# Mutational analysis of a minibinder against a DUF370 domain-containing protein

Target, a DUF370 domain-containing protein from Bacillota: MFDVHLTTIKVIDIENNKVVIDSTFGEKEYVLDKIKNGVKFELPKYKSTLQYQEKNDICYVFTNNQGKKLFTALDSKLTQELLKIIS

Starting minibinder, 90 residues: DDEEKREFADFLEEKITEFENNSDYGSEERYALLMRILNFIIVFIRRVFSRSDPAYREIYGLAKRIYDSASDDPEKAIKILIRILNILRS

Predicted complex (target, then binder):
Amino acid sequence: MFDVHLTTIKVIDIENNKVVIDSTFGEKEYVLDKIKNGVKFELPKYKSTLQYQEKNDICYVFTNNQGKKLFTALDSKLTQELLKIIS
Amino acid sequence: DDEEKREFADFLEEKITEFENNSDYGSEERYALLMRILNFIIVFIRRVFSRSDPAYREIYGLAKRIYDSASDDPEKAIKILIRILNILRS
Repeated sequence: MFDVHLTTIKVIDIENNKVVIDSTFGEKEYVLDKIKNGVKFELPKYKSTLQYQEKNDICYVFTNNQGKKLFTALDSKLTQELLKIIS
Repeated sequence: DDEEKREFADFLEEKITEFENNSDYGSEERYALLMRILNFIIVFIRRVFSRSDPAYREIYGLAKRIYDSASDDPEKAIKILIRILNILRS
């Protein structure tokens, strides 16, 4: 497993009011109605002596109605879908 | 193996220093960068350590503490990252 990835959205389940996130720490569920904002962030590119790199430069930080950070997600079809749902 | 650990420890120290020195980043940006550092740590230990190695379990647990509870407190996160660094260099 050579790819380095930030957290990704695995499932958006509107009917059951949940979003499932897949990360290097495992899966985690969030309550869809509590996700209120997503802020775009372009990850800096860099090289290291170990050649660790991410495939995708763009991620979003999702927050609740109090501005607490819930999770990050790499830009993807599902990330864009979530952004539309919460907008 | 030991050379790869040393190289990653140097890389991690570089990223910790960059995280400390970028206090002007917005809170979302700092959160995203911290999560990226955690991802690098987990990918590295999965490659280099046996899952039964006490070092693997200790580093994973420390990284997960940051993921679960310290992400909004950068000074606490940095202290835990330094503990991870010390394990890699021991």

The site spanned strands and loops of the target, with its aromatic residues F25, F41, Y46, Y52 and F71 among those contacted. Binder helix 2 supplied most contacts, flanked by helices 1 and 3. All structures and effects on binding were computed, and none was tested experimentally. Each design was built from and compared with the best so far, the incumbent.

## 1. E7T, Y31L, Y60F, Y67I

This variant was expected to bind far more weakly than the starting design. No reliable pose emerged. Binder Y31 had lain against target V61, K69, F71 and T72, and binder Y60 and Y67 against target F25. Losing aromatic surface may have hurt, but no mutation was isolated.

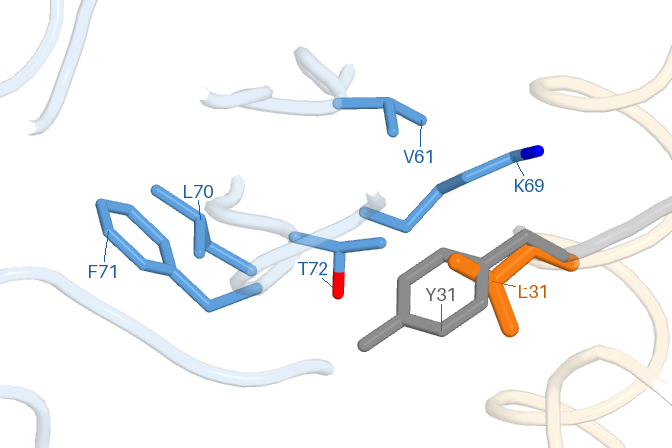
Y31L overlaid on the earlier pose near target V61, K69, F71 and T72, with the old side chain gray, the new orange and target residues blue. Each close-up shows one of several predicted models, with close polar atoms joined by dashes; a bond that most other predictions lack is treated as absent in the text.

## 2. E7S, F8L, Y31D, I42K

These mutations greatly weakened predicted affinity. The complex could not be modeled with confidence. Two placed charges at packing positions: binder 31, beside target V61 and F71, and binder 42, beside target T24 and F25. Burying charge is costly, a possible explanation.

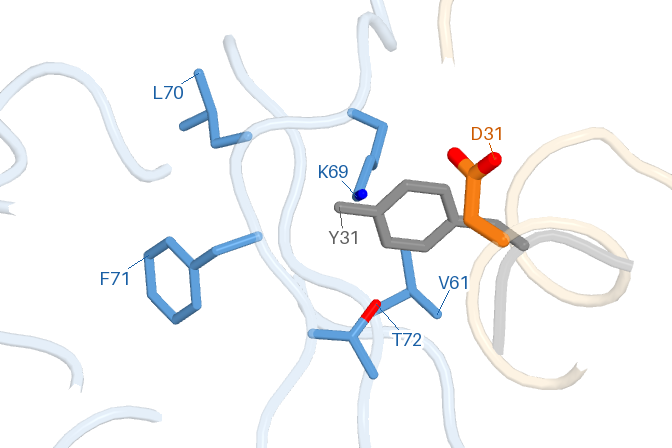
Y31D with target V61, K69, F71 and T72.

## 3. V43T

The V43T form gripped the modeled target about as tightly as the incumbent. In binder helix 2, valine had only grazed target D3 and V4, whereas the similarly sized threonine rested against target F2. The mutation was not retained.

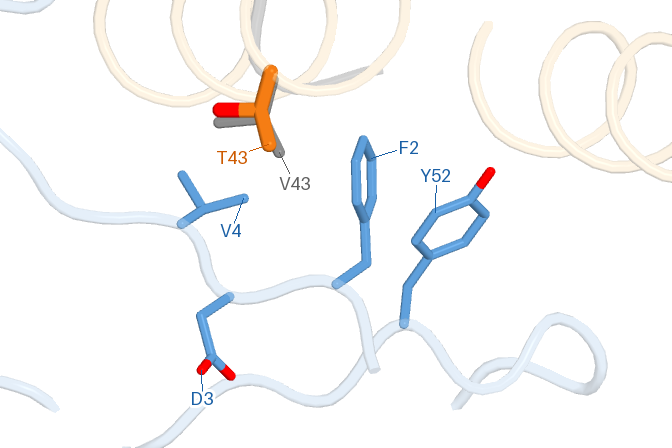
V43T with target F2, D3, V4 and Y52.

## 4. E29K, A32P, R46V, K64Q

Much weaker binding was expected of this combination. Its placement was uncertain. Binder E29 and A32 had contacted target F41, and binder R46 and K64 had met target T24 and F25, respectively. Proline may have distorted helix 2, although the other mutations could have contributed.

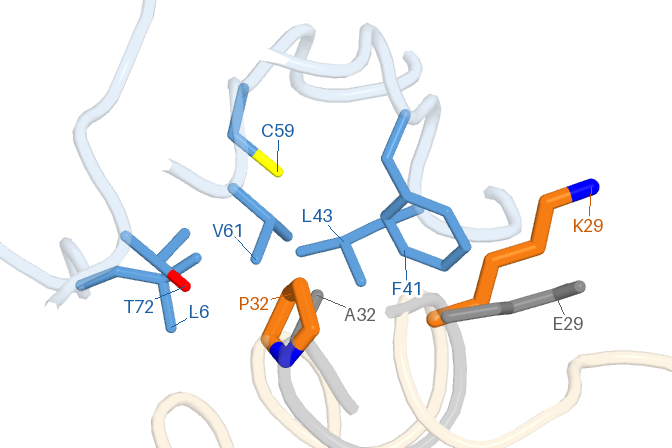
A32P and E29K with target F41, L43 and V61.

## 5. K64M, D72Y

For this pair, predicted affinity fell sharply. Binder K64 had lain against target F25, while binder D72 had skirted target K68 and K69. Both mutations removed charges from helix 3, but without a dependable pose the cause remained unclear.

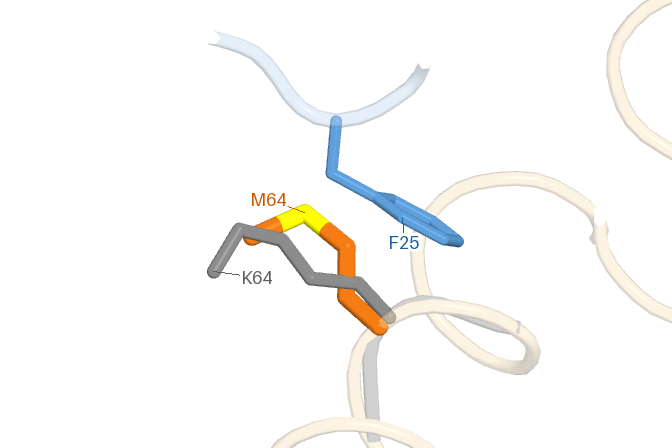
K64M overlaid on the earlier pose beside target F25.

## 6. A32Y

The A32Y form was predicted to hold the target far less tightly. No convincing complex was obtained. The alanine methyl in binder helix 2 had sat against target F41, and this single substitution suggested there was too little room for a tyrosine ring.

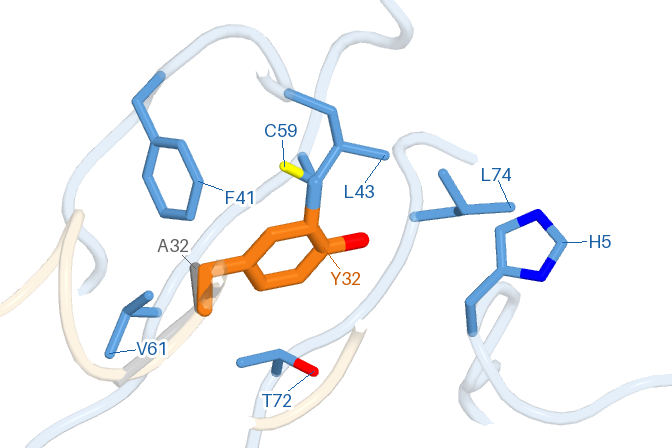
A32Y with target F41, L43, C59 and V61.

## 7. E28A, L38N, A63V, Y67L

This variant was expected to bind much more weakly. Its pose was unresolved. Binder L38, A63 and Y67 had all contacted target F25, and binder E28 had met target V39 and V61. Reshaping three neighbors of one ring may have spoiled the fit.

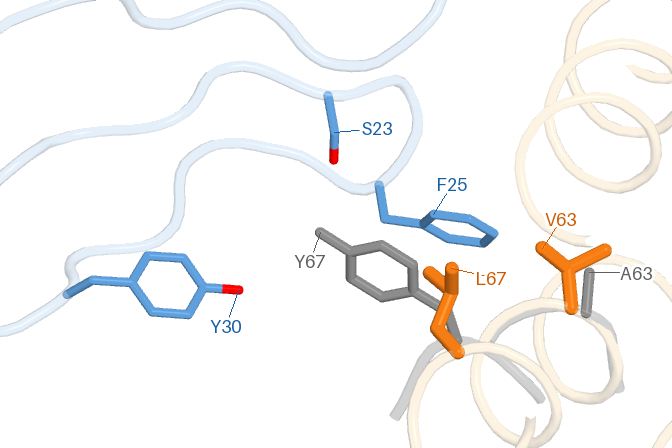
Y67L and A63V overlaid on the earlier pose near target S23, F25 and Y30.

## 8. R36K, A63I

These mutations lowered predicted affinity substantially. No trustworthy pose resulted. Binder R36 had hydrogen-bonded to the target P44 backbone and formed a salt bridge with target E54. Lysine kept the charge but changed the bonding geometry, while isoleucine added bulk beside target F25; either could have mattered.

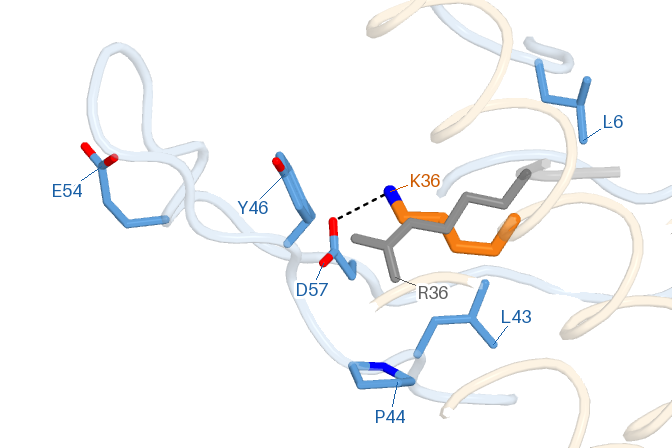
R36K with target L43, P44, Y46 and E54.

## 9. R46K

The R46K form had about the same predicted grip as the incumbent. Arginine in binder helix 2 had hydrogen-bonded to the target T24 backbone, whereas lysine hardly reached that residue. The bond therefore seemed dispensable. The incumbent was kept.

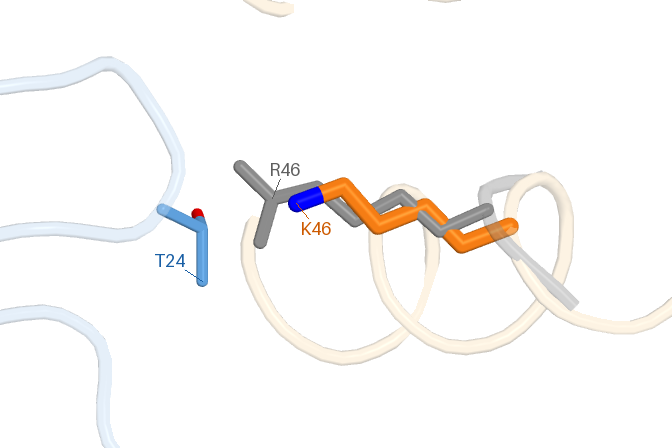
R46K with target T24.

## 10. R36Y, L38Y, F40Y, R46Q

Far weaker binding was expected from this set. The binder could not be placed reliably. Binder F40 had contacted target V4, Y46 and Y52, and L38 had met target F25. Three new tyrosines along helix 2 may have crowded the interface.

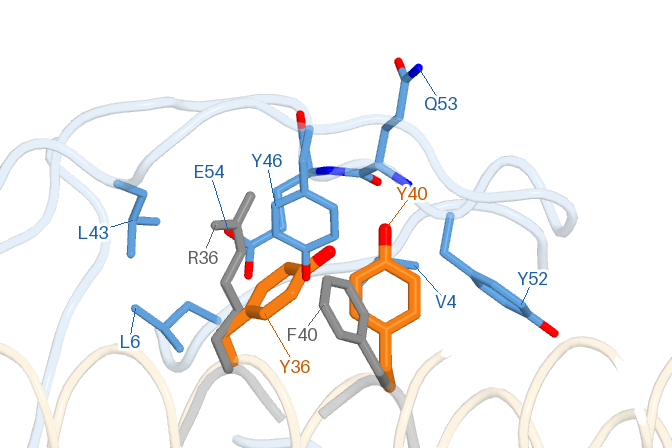
F40Y and R36Y overlaid on the earlier pose near target Y46, Y52 and E54.

## 11. F8M, R36H, V43K, R51K

Together, these mutations improved predicted affinity, and all four were carried forward. Binder H36 kept the hydrogen bond to the target P44 backbone but lost arginine's salt bridge to target E54. Binder K43 reached farther than valine, pairing with target D3 and bonding to the target V4 backbone. Binder M8 lost contact with target Y52, and loop position 51 still had no stable partner. The new polar contacts plausibly helped, although none was tested alone.

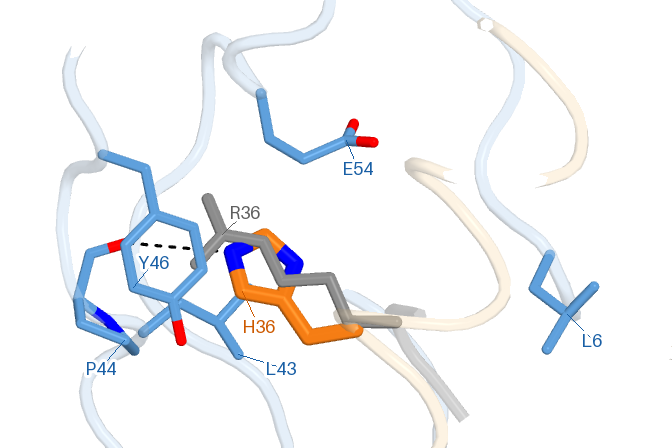
R36H with target L43, P44, Y46 and E54.

## 12. F11K

The F11K form gripped the modeled target far less tightly. Phenylalanine in binder helix 1 had packed against target Y46, but lysine found no lasting contact. Binder L33 also left target F41 and P44, suggesting that the ring helped seat the wider interface.

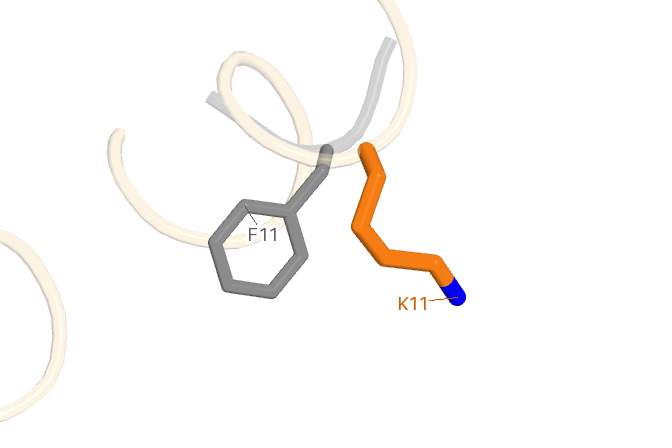
F11K, with the old binder overlaid on the new pose and no target residue near enough to draw.

## 13. S27D

The S27D variant was expected to bind more tightly and became the incumbent. Serine in binder helix 2 had hydrogen-bonded to target K69; aspartate packed against it instead. Charge complementarity may have helped, although no salt bridge appeared. Elsewhere, binder M8 gained contact with target Y52, and binder F11 and F40 with target T49, while binder H36 left target Y46.

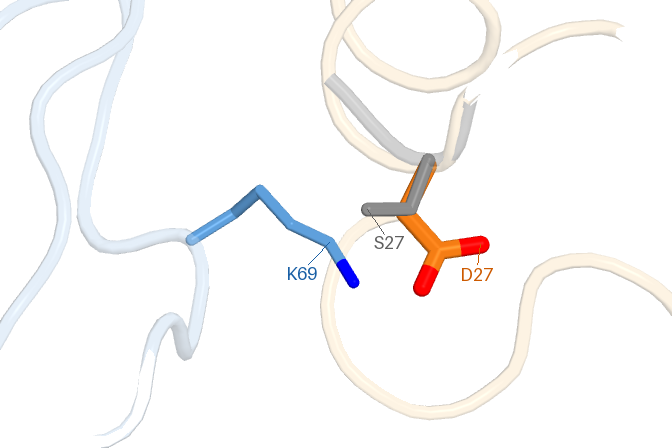
S27D with target K69.

## 14. F11I, K15M, H36F, R47F

This combination weakened predicted affinity. Binder F36 touched more target residues than histidine had but could not keep its hydrogen bond to the target P44 backbone. Binder I11 shifted off target Y46, which M15 still contacted, and binder F47 exchanged target Y52 for F2. The added nonpolar contacts apparently did not offset the losses.

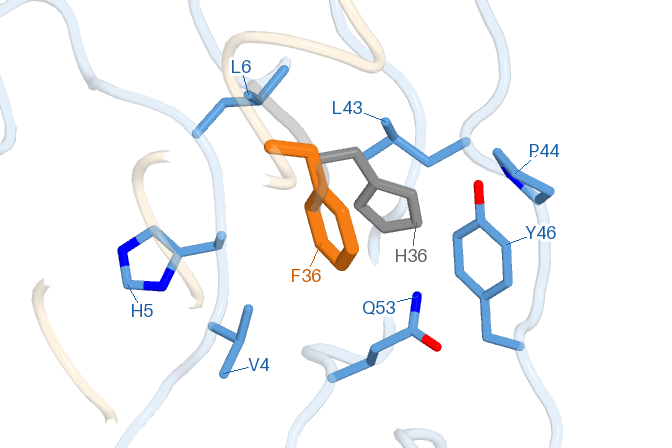
H36F with target V4, L43, P44, Y46 and Q53.

## 15. D2E, A63G

This form was predicted to grip the target more tightly, and both mutations were retained. Binder position 2 had no persistent target contact before or after, and position 63 in helix 3 only brushed target F25 in either form. A few contacts elsewhere disappeared, so the interface did not explain the gain.

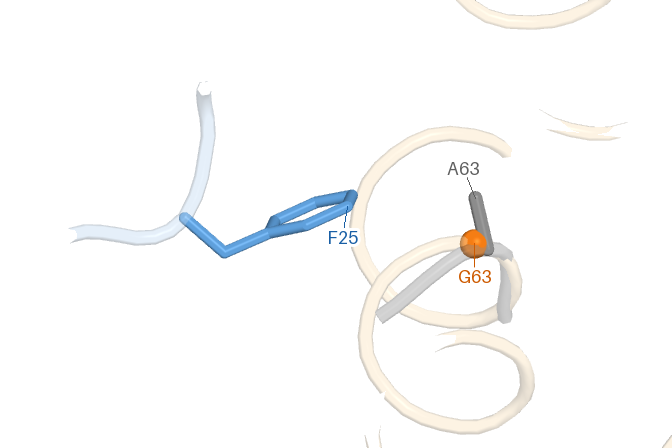
A63G with target F25.

## 16. Y31L, A32L, Y60R, D72E

This variant was expected to bind far more weakly. No credible pose was found. It removed the binder Y31 ring, enlarged binder A32 beside target F41 and replaced binder Y60, which had hydrogen-bonded to the target T24 backbone. The result echoed designs 1 and 6 without isolating a cause.

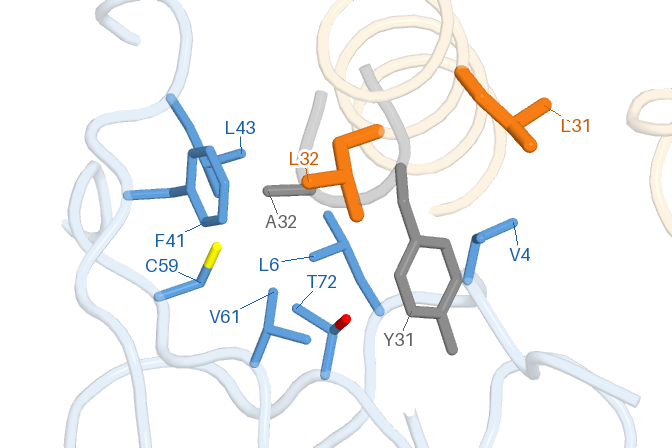
A32L and Y31L with target F41, V61 and T72.

## 17. F11T, K15M, H36L, K43R

These mutations reduced predicted affinity. Binder T11 lost target Y46, and binder L36 lacked the hydrogen bond to target P44, paralleling design 14. Binder K43 had by now been bonding to the target V4 and Y52 backbones and pairing with target E54; arginine instead paired with target D3. Any of these changes could have contributed.

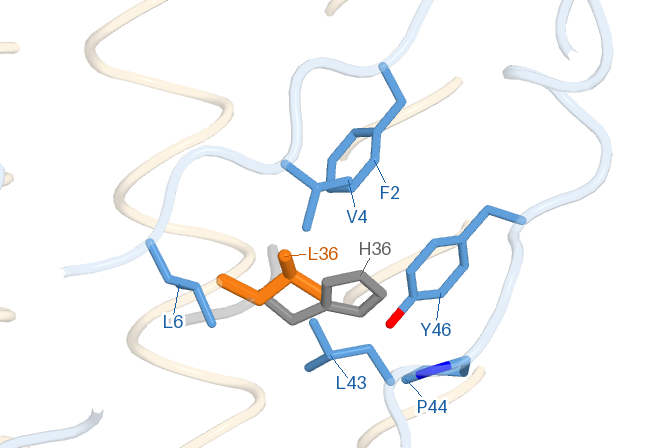
H36L with target L6, L43, P44 and Y46.

## 18. E28D, K43Q, R46A, K64F

This form held the modeled target much less tightly. Binder D28 and F64 kept their predecessors' partners, and binder R46 had contributed little contact. Neutral Q43 lost the salt bridge to target E54 and both backbone hydrogen bonds, while binder D68 lost its salt bridge to target K28. These polar losses offered a plausible explanation.

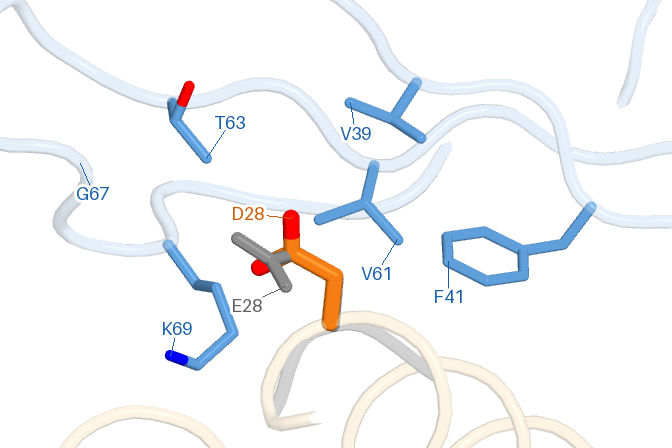
E28D with target F41, V61 and K69.

## Final design and preferences of the target

Design 15 was the best overall, with a confidently modeled interface and far stronger predicted binding than the start. It carried D2E, F8M, S27D, R36H, V43K, R51K and A63G.

Final sequence: DEEEKREMADFLEEKITEFENNSDYGDEERYALLMHILNFIIKFIRRVFSKSDPAYREIYGLGKRIYDSASDDPEKAIKILIRILNILRS

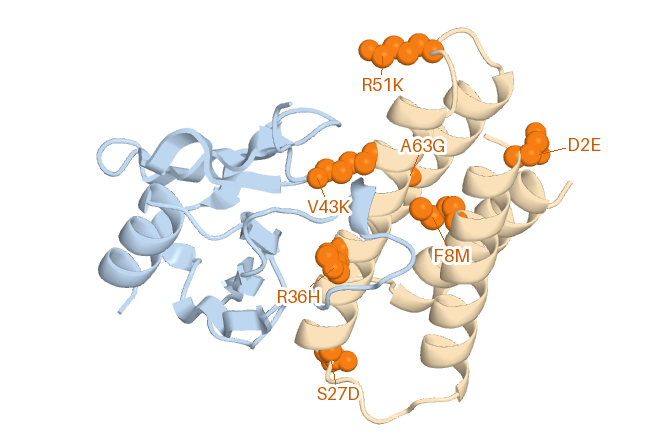
The final complex, with the target pale blue, the binder pale orange and side chains differing from the start as orange spheres.

Single mutations gave the clearest guidance. The predictions favored phenylalanine over lysine at binder position 11, against target Y46; small alanine over tyrosine at 32, against target F41; and aspartate over serine at 27, beside target K69. Binder position 46 accepted arginine or lysine.

With less certainty, they favored binder H36 bonding to the target P44 backbone and binder K43 reaching the target V4 and Y52 backbones and E54. They also favored keeping the binder's aromatic contacts: Y31 against target V61 and F71, F40 against target Y46 and Y52, and Y60 and Y67 around target F25, with a small residue at binder 63. Bulk or proline at binder 32, loss of the rings at 11 or 31, nonpolar replacements for H36 and substitutions at K64 all accompanied weaker predicted binding, mostly within combinations.